# Reading a nanobody interface on a Bacteroidota O-methyltransferase

A tryptophan on a helix is the most distinctive residue of this site on an O-methyltransferase from Bacteroidota. Its broad indole ring belongs to a surface that also includes a second helix, where nonpolar and charged side chains mingle, and the polar tail of the chain.

Target sequence: MSTLSDVIEKFCLVNSSPSGDVLKAVYRDTWVNVMYPQMVTNELQGRLLSMISMLVKPQRILETGTFTGYGTICLSAGLSADGRITTIEKNAELETRIRRNIELAGLTEKTELLLGDAKEILQQNFSEKILSFDIIYIDADKENYPAYLNLCWPLLKPGGVLMADNVFWGGKMLEENPKPTKETVGVRLFLTDAAALPWQSRTIIPVGDGLFFGIKSIND

The binder is a nanobody (VHH) of 120 residues.

Starting sequence: QVQLVESGGALVQPGGSLRLSCAASGRTSSIIVNRWYRQAPGKEREWVAYINSATGDTLYEDSVKGRFTISRDDARNTVYLQMNSLKPEDTAVYYCAALVVSLSYALTYWGQGTQVTVSS

In silico complex, binder last:
């Protein structure tokens, strides 16, 4: 379920800065050539992610769930000169496509693509990266959202931004007493855990399939 | 360093009631969320109930909603699971868990479990 009617969303996009040729090409390629293309980041949400990145001017970005790299490119819009983005994708079949799209965006030297299960990678490889990331974007498998929150929270700098996509989960989060899937339960538990964490401020933005947006407290 | 000890598991008849307790000790002021899980033989551990220590908000797995109630007694550092209208499919080892957070960590602590058996 879209949070905005198609008419409202198109109105917003017409009044947005253009995404540019690279993002248009990546979006079209995803829809024409990739299985389950609806997983691509919503275009209006992509504009928002880019603007948040431009405001933050991050040195380090972490993304769980690369898919075809559209969100990755959007998030990179504000990367500082020596900035890096780390993105994790489970589906190794997407590797060549991701790398091609990253190269088209001029981001090859700024991007670390990790292939594998995001939960395992974060558990094993990131102990040295506590309080290191300026932006974290959670967009991998929804049933594991609580695990991703717990693993990513220590990695985020005080004052840093954490976002999670799909927190409406196609409208299933707005329904009473459904037979919940693992994904619905995962997102539900994520939001409950998130409400208990020490944010400076947090909200859900009704763009795309719902975007959780939190700014981590500066002080304990 | 939080330690959790569950108690109250027993054999009960279908339709009966039982209250589980989860006593917390150690640095309990850092606990921000308490949860109950259960694990039936041969099955994976599944989430049952949730309470946010700051807001008091609760959440339940659909199969237990209306029958189970999670609550917290801050003075005793204890979380309860009141289980009513018990069914044979509620038979499991029940585990409590606590989420403990600072700016630099998020850790889940687990109890050792308490057995609940619902049978005639």
């Amino acid at each position: 379920m879209s949070t905005l009617s198609d008419v409202i969303e198109k109105f917003c996009l017409v009044n947005s800065s253009p995404s540019g040729d690279v993002l248009k090409a990546v979006y079209r390629d995803t829809w024409v050539n990739v299985m389950y293309p609806q997983m691509v980041t919503n275009e209006l949400q992509g504009r928002l992610l880019s603007m948040i990145s431009m405001l933050v001017k991050p040195q380090r970005i972490l993304e769980t769930g690369t898919f075809t790299g559209y969100g990755t490119i959007c998030l990179s819009a504000g990367l500082s000169a020596d900035g890096r983005i780390t993105t994790i994708e489970k589906n190794a079949e997407l590797e060549t496509r991701i790398r091609r799209n990253i190269e088209l965006a001029g981001l090859t030297e700024k991007t670390e693509l990790l292939l594998g299960d995001a939960k395992e990678i974060l558990q094993q490889n990131f102990s040295e990266k506590i309080l290191s990331f300026d932006i974290i974007y959670i967009d991998a498998d929804k049933e594991n959202y609580p695990a991703y929150l717990n693993l990513c929270w220590p990695l985020l700098k005080p004052g840093g931004v954490l976002m999670a996509d799909n927190v409406f989960w196609g409208g299933k989060m707005l329904e009473e007493n459904p037979k919940p899937t693992k994904e619905t339960v995962g997102v539900r538990l994520f939001l409950t855990d998130a409400a208990a964490l020490p944010w400076q401020s947090r909200t859900i933005i009704p763009v795309g399939d719902g975007l959780f947006f939190g700014i981590k407290s500066i002080n304990d | 360093q939080v330690q959790l000890v569950e108690s109250g598991g027993a054999l009960v008849q279908p339709g009966g009631s039982l209250r589980l307790s989860c006593a917390a000790s150690g640095r309990t002021s850092s606990i921000i969320v308490n949860r109950w899980y259960r694990q039936a033989p041969g099955k994976e551990r599944e989430w049952v109930a949730y309470i946010n220590s700051a807001t008091g908000d609760t959440l339940y797995e659909d199969s237990v909603k209306g029958r189970f109630t999670i609550s917290r007694d801050d003075a005793r550092n204890t979380v309860y699971l009141q289980m009513n209208s018990l069914k044979p499919e509620d038979t499991a080892v029940y585990y409590c868990a606590a989420l403990v957070v600072s700016l630099s960590y998020a850790l889940t602590y687990w109890g050792q479990g308490t057995q609940v058996t619902v049978s005639s």

None of these binders has been made or tested, and all structures and effects on binding are predictions. Numbering runs sequentially along each chain and follows no antibody scheme.

In the starting model, the binder's CDR3 loop meets that tryptophan, Trp153, and reaches the target's tail from Lys216 to Asp220. CDR1, CDR2 and part of the framework face the target helix that carries Arg188, Leu189, Thr192, Asp193 and Ala196. Each variant adds one mutation to the current lead, the best design so far, and is compared with it.

## CDR1 and CDR2 along the target helix

The first variant carries p.Leu59Phe, replacing a CDR2 leucine that rests against target Arg188. By the score, it is about level with the starting design, which remains the current lead. The phenylalanine lies against target Thr192 instead, and binder Ile32 loses touch with target Leu197. The larger ring seems to rearrange the contacts without a net gain.

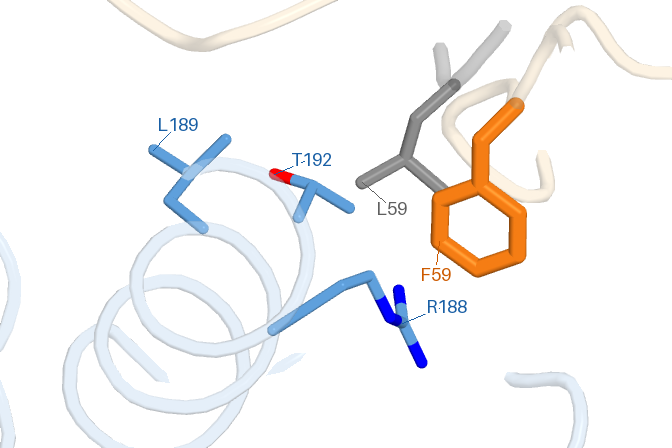
The p.Leu59Phe site, with the old side chain in gray, the new one in orange, and target Arg188, Leu189 and Thr192 in blue. The close-ups each come from a single predicted structure, whose polar contacts are dashed; the discussion ignores those that don't recur across predictions.

In CDR1, p.Ile32Leu moves the branch point of a side chain that touches target Ala196 and Leu197. The result is essentially a tie, and isoleucine stays. Leucine keeps only the contact with Ala196, but its similar size and nonpolar character may be enough in this background.

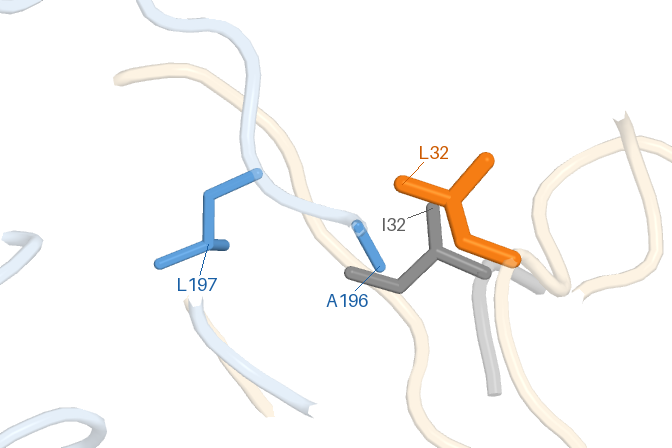
The p.Ile32Leu mutation beside target Ala196 and Leu197.

## The target's tail and Asp193

Binder Leu103, in CDR3, lies against target Lys216, Asn219 and Asp220, and its backbone forms hydrogen bonds to Lys216 and Asp220. Trimming it to a methyl group with p.Leu103Ala makes no clear difference to the score, so the mutation is not kept. Alanine retains the backbone bond to Lys216 and still touches Asp220, while binder Arg35 gains a contact with target Leu189. A main-chain bond needs no particular side chain, which may explain the tolerance.

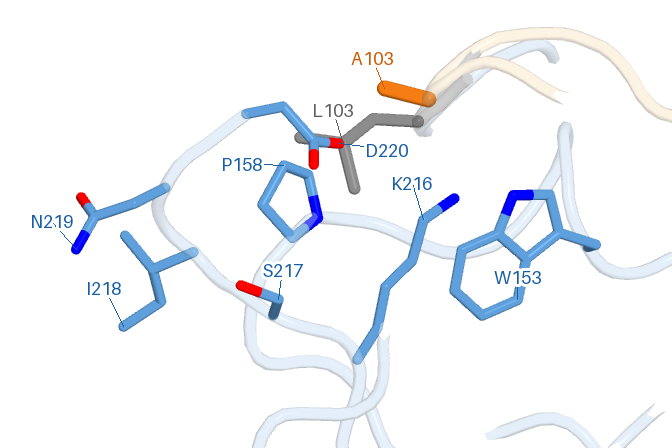
The p.Leu103Ala mutation with target Trp153, Pro158 and the stretch from Lys216 to Asp220.

With p.Arg35Lys, one positive residue replaces another in CDR1, where the arginine forms a salt bridge with target Asp193. This variant is superior by the score and becomes the current lead. Lysine preserves the salt bridge, and binder Ala106 now touches target Trp153. Perhaps an amine, more compact than arginine's guanidinium group, satisfies the aspartate while letting CDR3 settle against the indole.

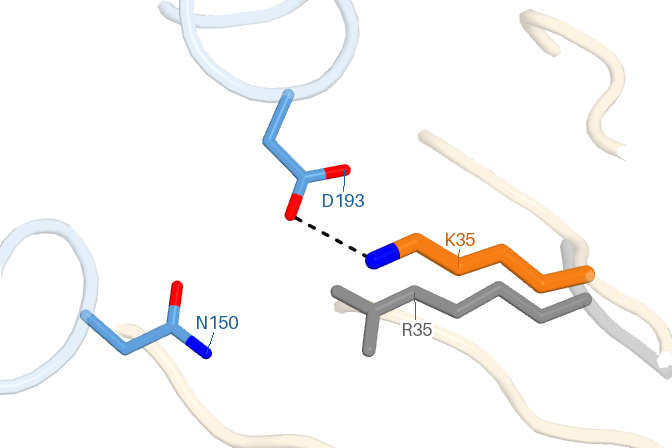
The p.Arg35Lys mutation near target Asn150 and Asp193.

## CDR3 near Trp153, and positions in CDR1 and CDR2

The mutation p.Ser102Leu puts a larger, nonpolar residue where a CDR3 serine makes a backbone hydrogen bond to target Trp153. It is inferior by the score, and the lead keeps serine. The bond survives, and binder Ser104 even gains a contact with target Leu131, so the contacts do not explain the decline.

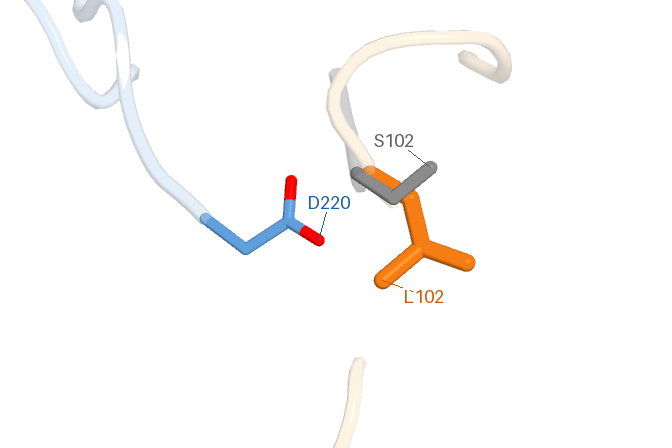
The p.Ser102Leu mutation shown with target Asp220.

Binder Val33, in CDR1, only grazes target Asp193 and Ala196, and p.Val33Ile lengthens it by one carbon. The score places this variant far below the current lead. Isoleucine finds no lasting contact with the target. Binder Asp62 gains one with target Pro180, but the salt bridge from binder Glu44 to target Lys182 disappears, as does the hydrogen bond from binder Tyr50 to the backbone of target Thr192. Such scattered changes suggest that the extra bulk alters how the whole nanobody sits.

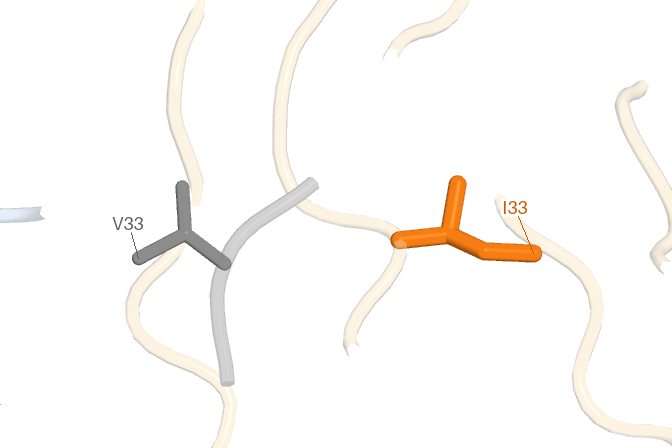
The p.Val33Ile mutation, with the old binder laid onto the new pose and no target residue close enough to draw.

Back at the target's tail, p.Leu103Arg places a positive charge where leucine contacts Lys216, Asn219 and Asp220. The variant is neither superior nor inferior to any clear degree, and the lead is unchanged. Arginine leans on target Pro158, keeps the backbone bond to Lys216 and forms a hydrogen bond to the backbone of target Ile218. It makes no salt bridge with Asp220, and its new contacts probably just offset those it gives up.

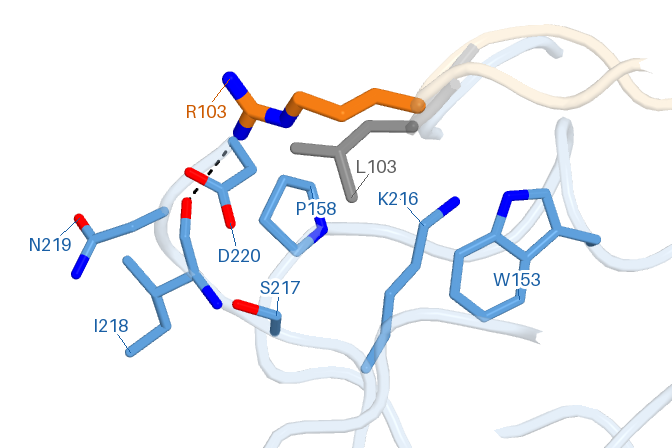
The p.Leu103Arg mutation among target Trp153, Pro158 and residues Lys216 to Asp220.

Next, p.Ala106His introduces an imidazole ring in CDR3, where alanine's methyl group sits against target Asn150 and Trp153. By the score it is far inferior, and alanine is retained. The model gives no reliable placement for this binder, so no new contacts can be described. A plausible reading is that the space beside the target helix is too tight for a ring.

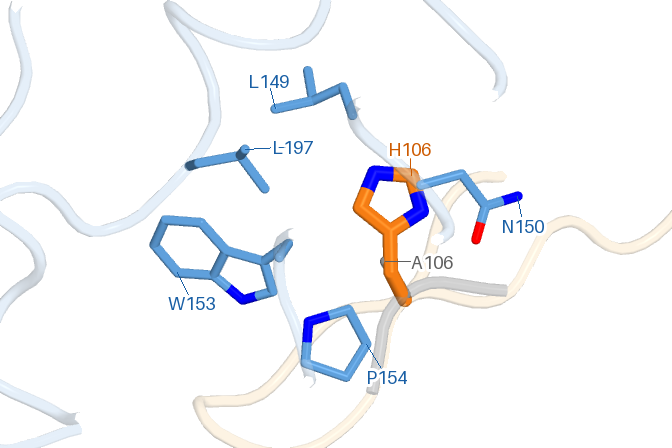
The p.Ala106His mutation with target Leu149, Asn150, Trp153, Pro154 and Leu197.

In CDR2, p.Ser53Val replaces a serine that has no persistent contact with the target. The variant proves superior by the score, so the current lead now carries Lys35 and Val53. Valine has no persistent contact either, leaving the gain unexplained at the interface. Its branched side chain might steady the loop, although that is conjecture.

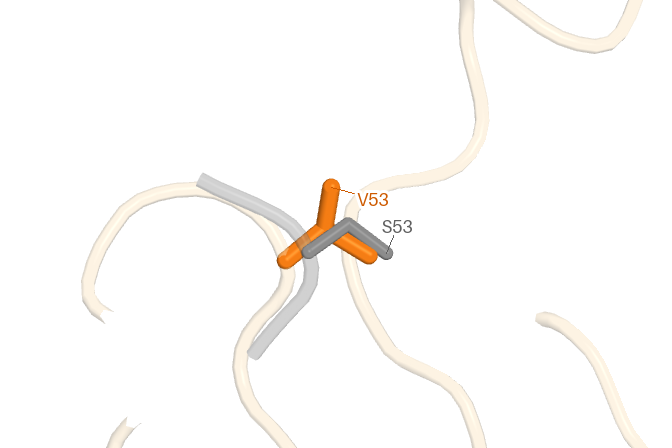
The p.Ser53Val mutation, with no target residue near enough to be shown.

## CDR3 from the target's tail to Asn150

The mutation p.Leu103Met offers an unbranched, flexible side chain in place of the leucine that meets target Lys216, Asn219 and Asp220. It is superior by the score and joins Lys35 and Val53 in the current lead. Methionine touches target Pro158, Lys216 and Asp220 and keeps the backbone bond to Lys216. Leucine and alanine reach Asp220 but not Pro158, and arginine does the reverse. Spanning both with an uncharged chain may be methionine's advantage.

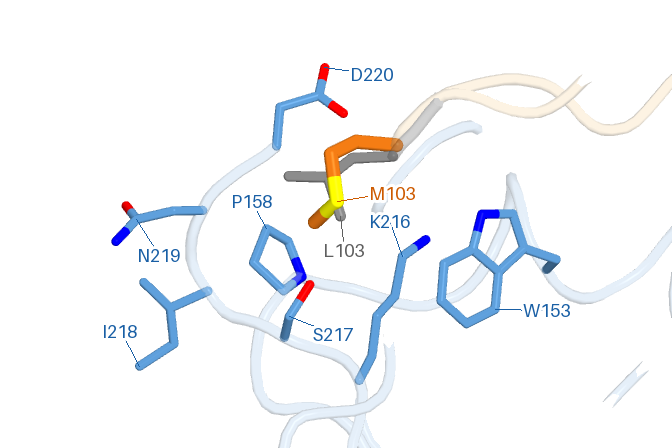
The p.Leu103Met mutation alongside target Trp153, Pro158 and the tail from Lys216 to Asp220.

Further along CDR3, Thr108 forms a hydrogen bond with target Asn150, and p.Thr108Lys exchanges it for a long, charged residue. The outcome is far inferior by the score, so threonine stays. Lysine finds no stable partner on the target, and binder Ala106 loses its contact with target Trp153. The short hydroxyl side chain probably helps hold this end of the loop against the helix.

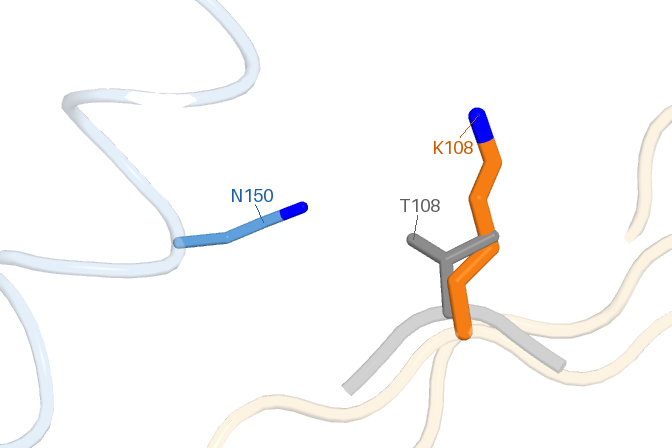
The p.Thr108Lys mutation next to target Asn150.

## CDR1 at target Ala196 and Leu197

The mutation p.Ile32Leu now returns in a lead containing Lys35, Val53 and Met103, where isoleucine still touches target Ala196 and Leu197. This time the variant is inferior by the score and is set aside. Leucine reaches both target residues, so no missing contact accounts for the result. The fit may have become more sensitive to side-chain shape, since the same mutation is neutral in the starting design.

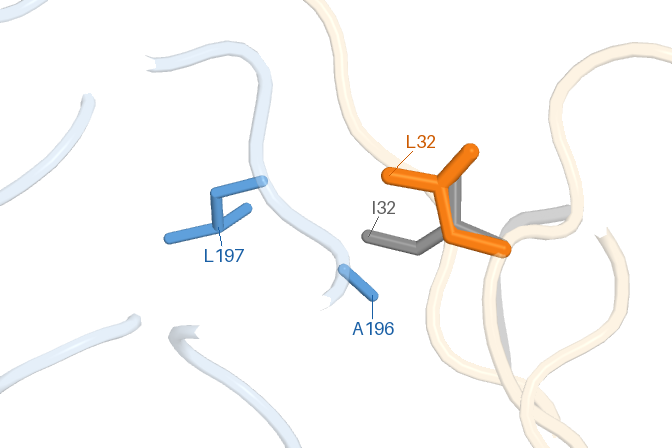
The p.Ile32Leu mutation in the later lead, with target Ala196 and Leu197.

At the same position, p.Ile32Tyr substitutes a large aromatic residue for the isoleucine on target Ala196 and Leu197. The score marks it as inferior by a wide margin, and isoleucine remains. Tyrosine touches only Ala196. Leucine loses Leu197 in the starting design without penalty, so the likelier cause is the bulk of the ring or its polar hydroxyl on this small nonpolar patch.

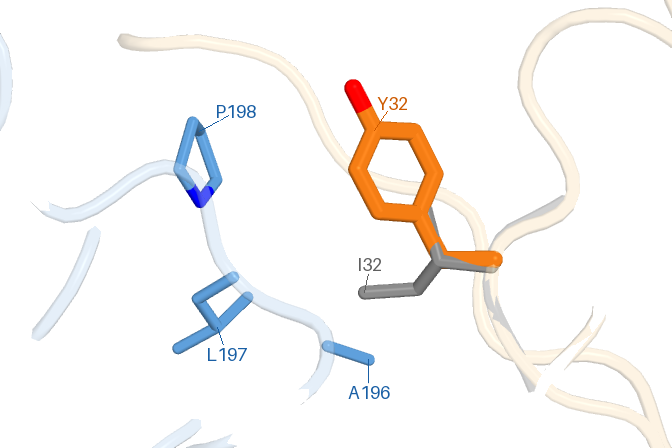
The p.Ile32Tyr mutation near target Ala196, Leu197 and Pro198.

## CDR3 across the two helices

Binder Leu99 lies against target Asp193, and p.Leu99Asn makes it polar at roughly the same size. Compared with the current lead, the variant is inferior by the score and is dropped. Asparagine forms a hydrogen bond to Asp193 and binder Ala106 gains a contact with target Pro154, but binder Ile32 loses target Leu197. Polar groups must shed water to pair at an interface, and the new bond may not repay that cost and the lost nonpolar packing.

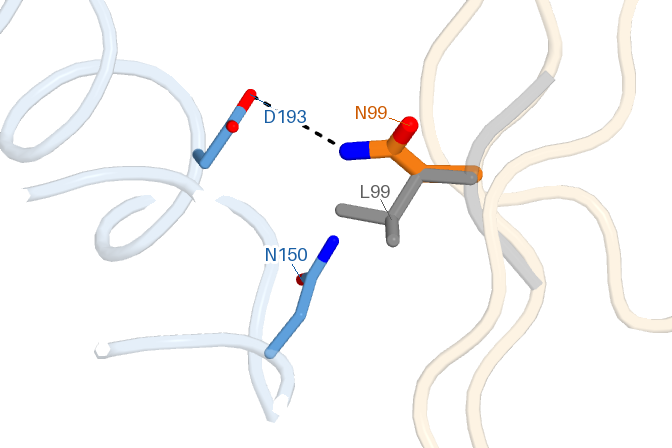
The p.Leu99Asn mutation with target Asn150 and Asp193.

With p.Ala106Gln, a flexible amide side chain replaces the methyl group that meets target Asn150 and Trp153. This variant is far inferior by the score, leaving the lead as it is. Its position on the target is too uncertain for contacts to be read. Glutamine and histidine differ in shape, but both are larger and more polar than alanine, which suggests that this spot suits a small nonpolar residue.

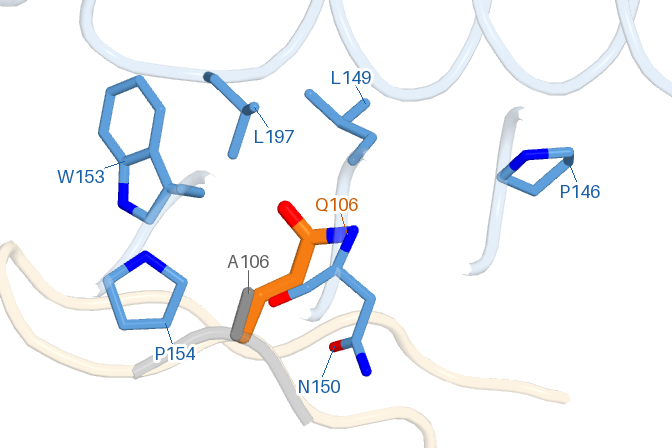
The p.Ala106Gln mutation amid target Pro146, Leu149, Asn150, Trp153, Pro154 and Leu197.

The neighboring binder residue, Tyr105, only brushes target Trp153 and Pro154, and p.Tyr105Val removes its ring. By the score, the variant is greatly inferior, and tyrosine is kept. No dependable model of the complex emerges. The tyrosine may support the shape of CDR3, or valine's branching may disturb it. Light contact with the target does not mean that a position is free to change.

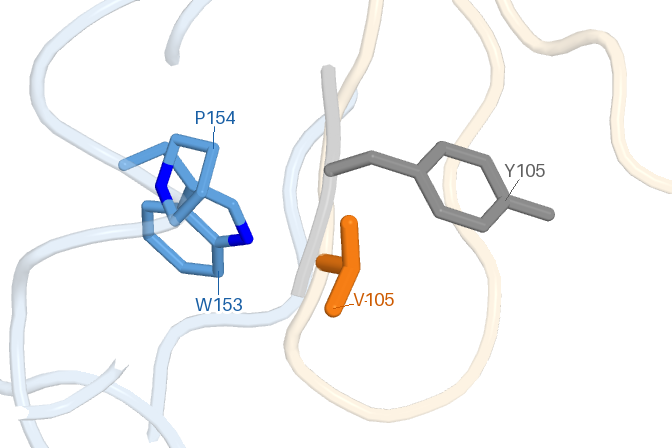
The p.Tyr105Val mutation beside target Trp153 and Pro154.

## The whole interface

The best design overall combines p.Arg35Lys, p.Ser53Val and p.Leu103Met, and it is far superior to the starting design by the score.

Final sequence: QVQLVESGGALVQPGGSLRLSCAASGRTSSIIVNKWYRQAPGKEREWVAYINVATGDTLYEDSVKGRFTISRDDARNTVYLQMNSLKPEDTAVYYCAALVVSMSYALTYWGQGTQVTVSS

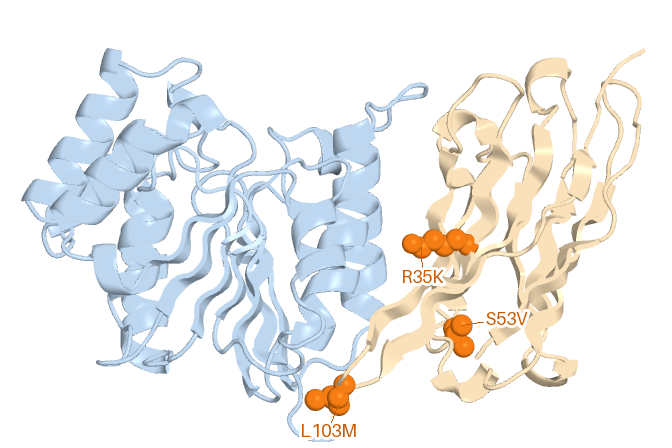
The final complex, with the target in pale blue, the binder in pale orange and the side chains that differ from the start as orange spheres.

This interface is modelled with confidence. Around target Trp153, the predictions favor a closely fitted CDR3: Val101 against the tryptophan and target Leu197, Ser102 with its backbone hydrogen bond, a small Ala106, and Thr108 bonded to target Asn150. Binder position 103 accepts varied side chains, all of which keep the backbone bond to target Lys216, and flexible, nonpolar methionine fares best among those tried.

Along the other helix, the predictions favor binder Lys35 paired with target Asp193, a nonpolar Leu99 against the same aspartate, and Ile32 on target Ala196 and Leu197. Binder Trp47 covers target Val185 and Leu189, while binder Tyr50 and Leu59 meet target Thr192 and Arg188, respectively. In the framework, Glu44 pairs with target Lys182, despite lying near the like charge of target Glu143, and Asp62 bonds to the backbone of target Asn177. Of these supporting positions, only 59 is varied here.

The predictions argue against larger side chains at binder positions 33, 102 and 106, tyrosine at 32, asparagine at 99 and lysine at 108. They also favor keeping Tyr105 and placing valine at 53, even though these binder residues touch the target little or not at all.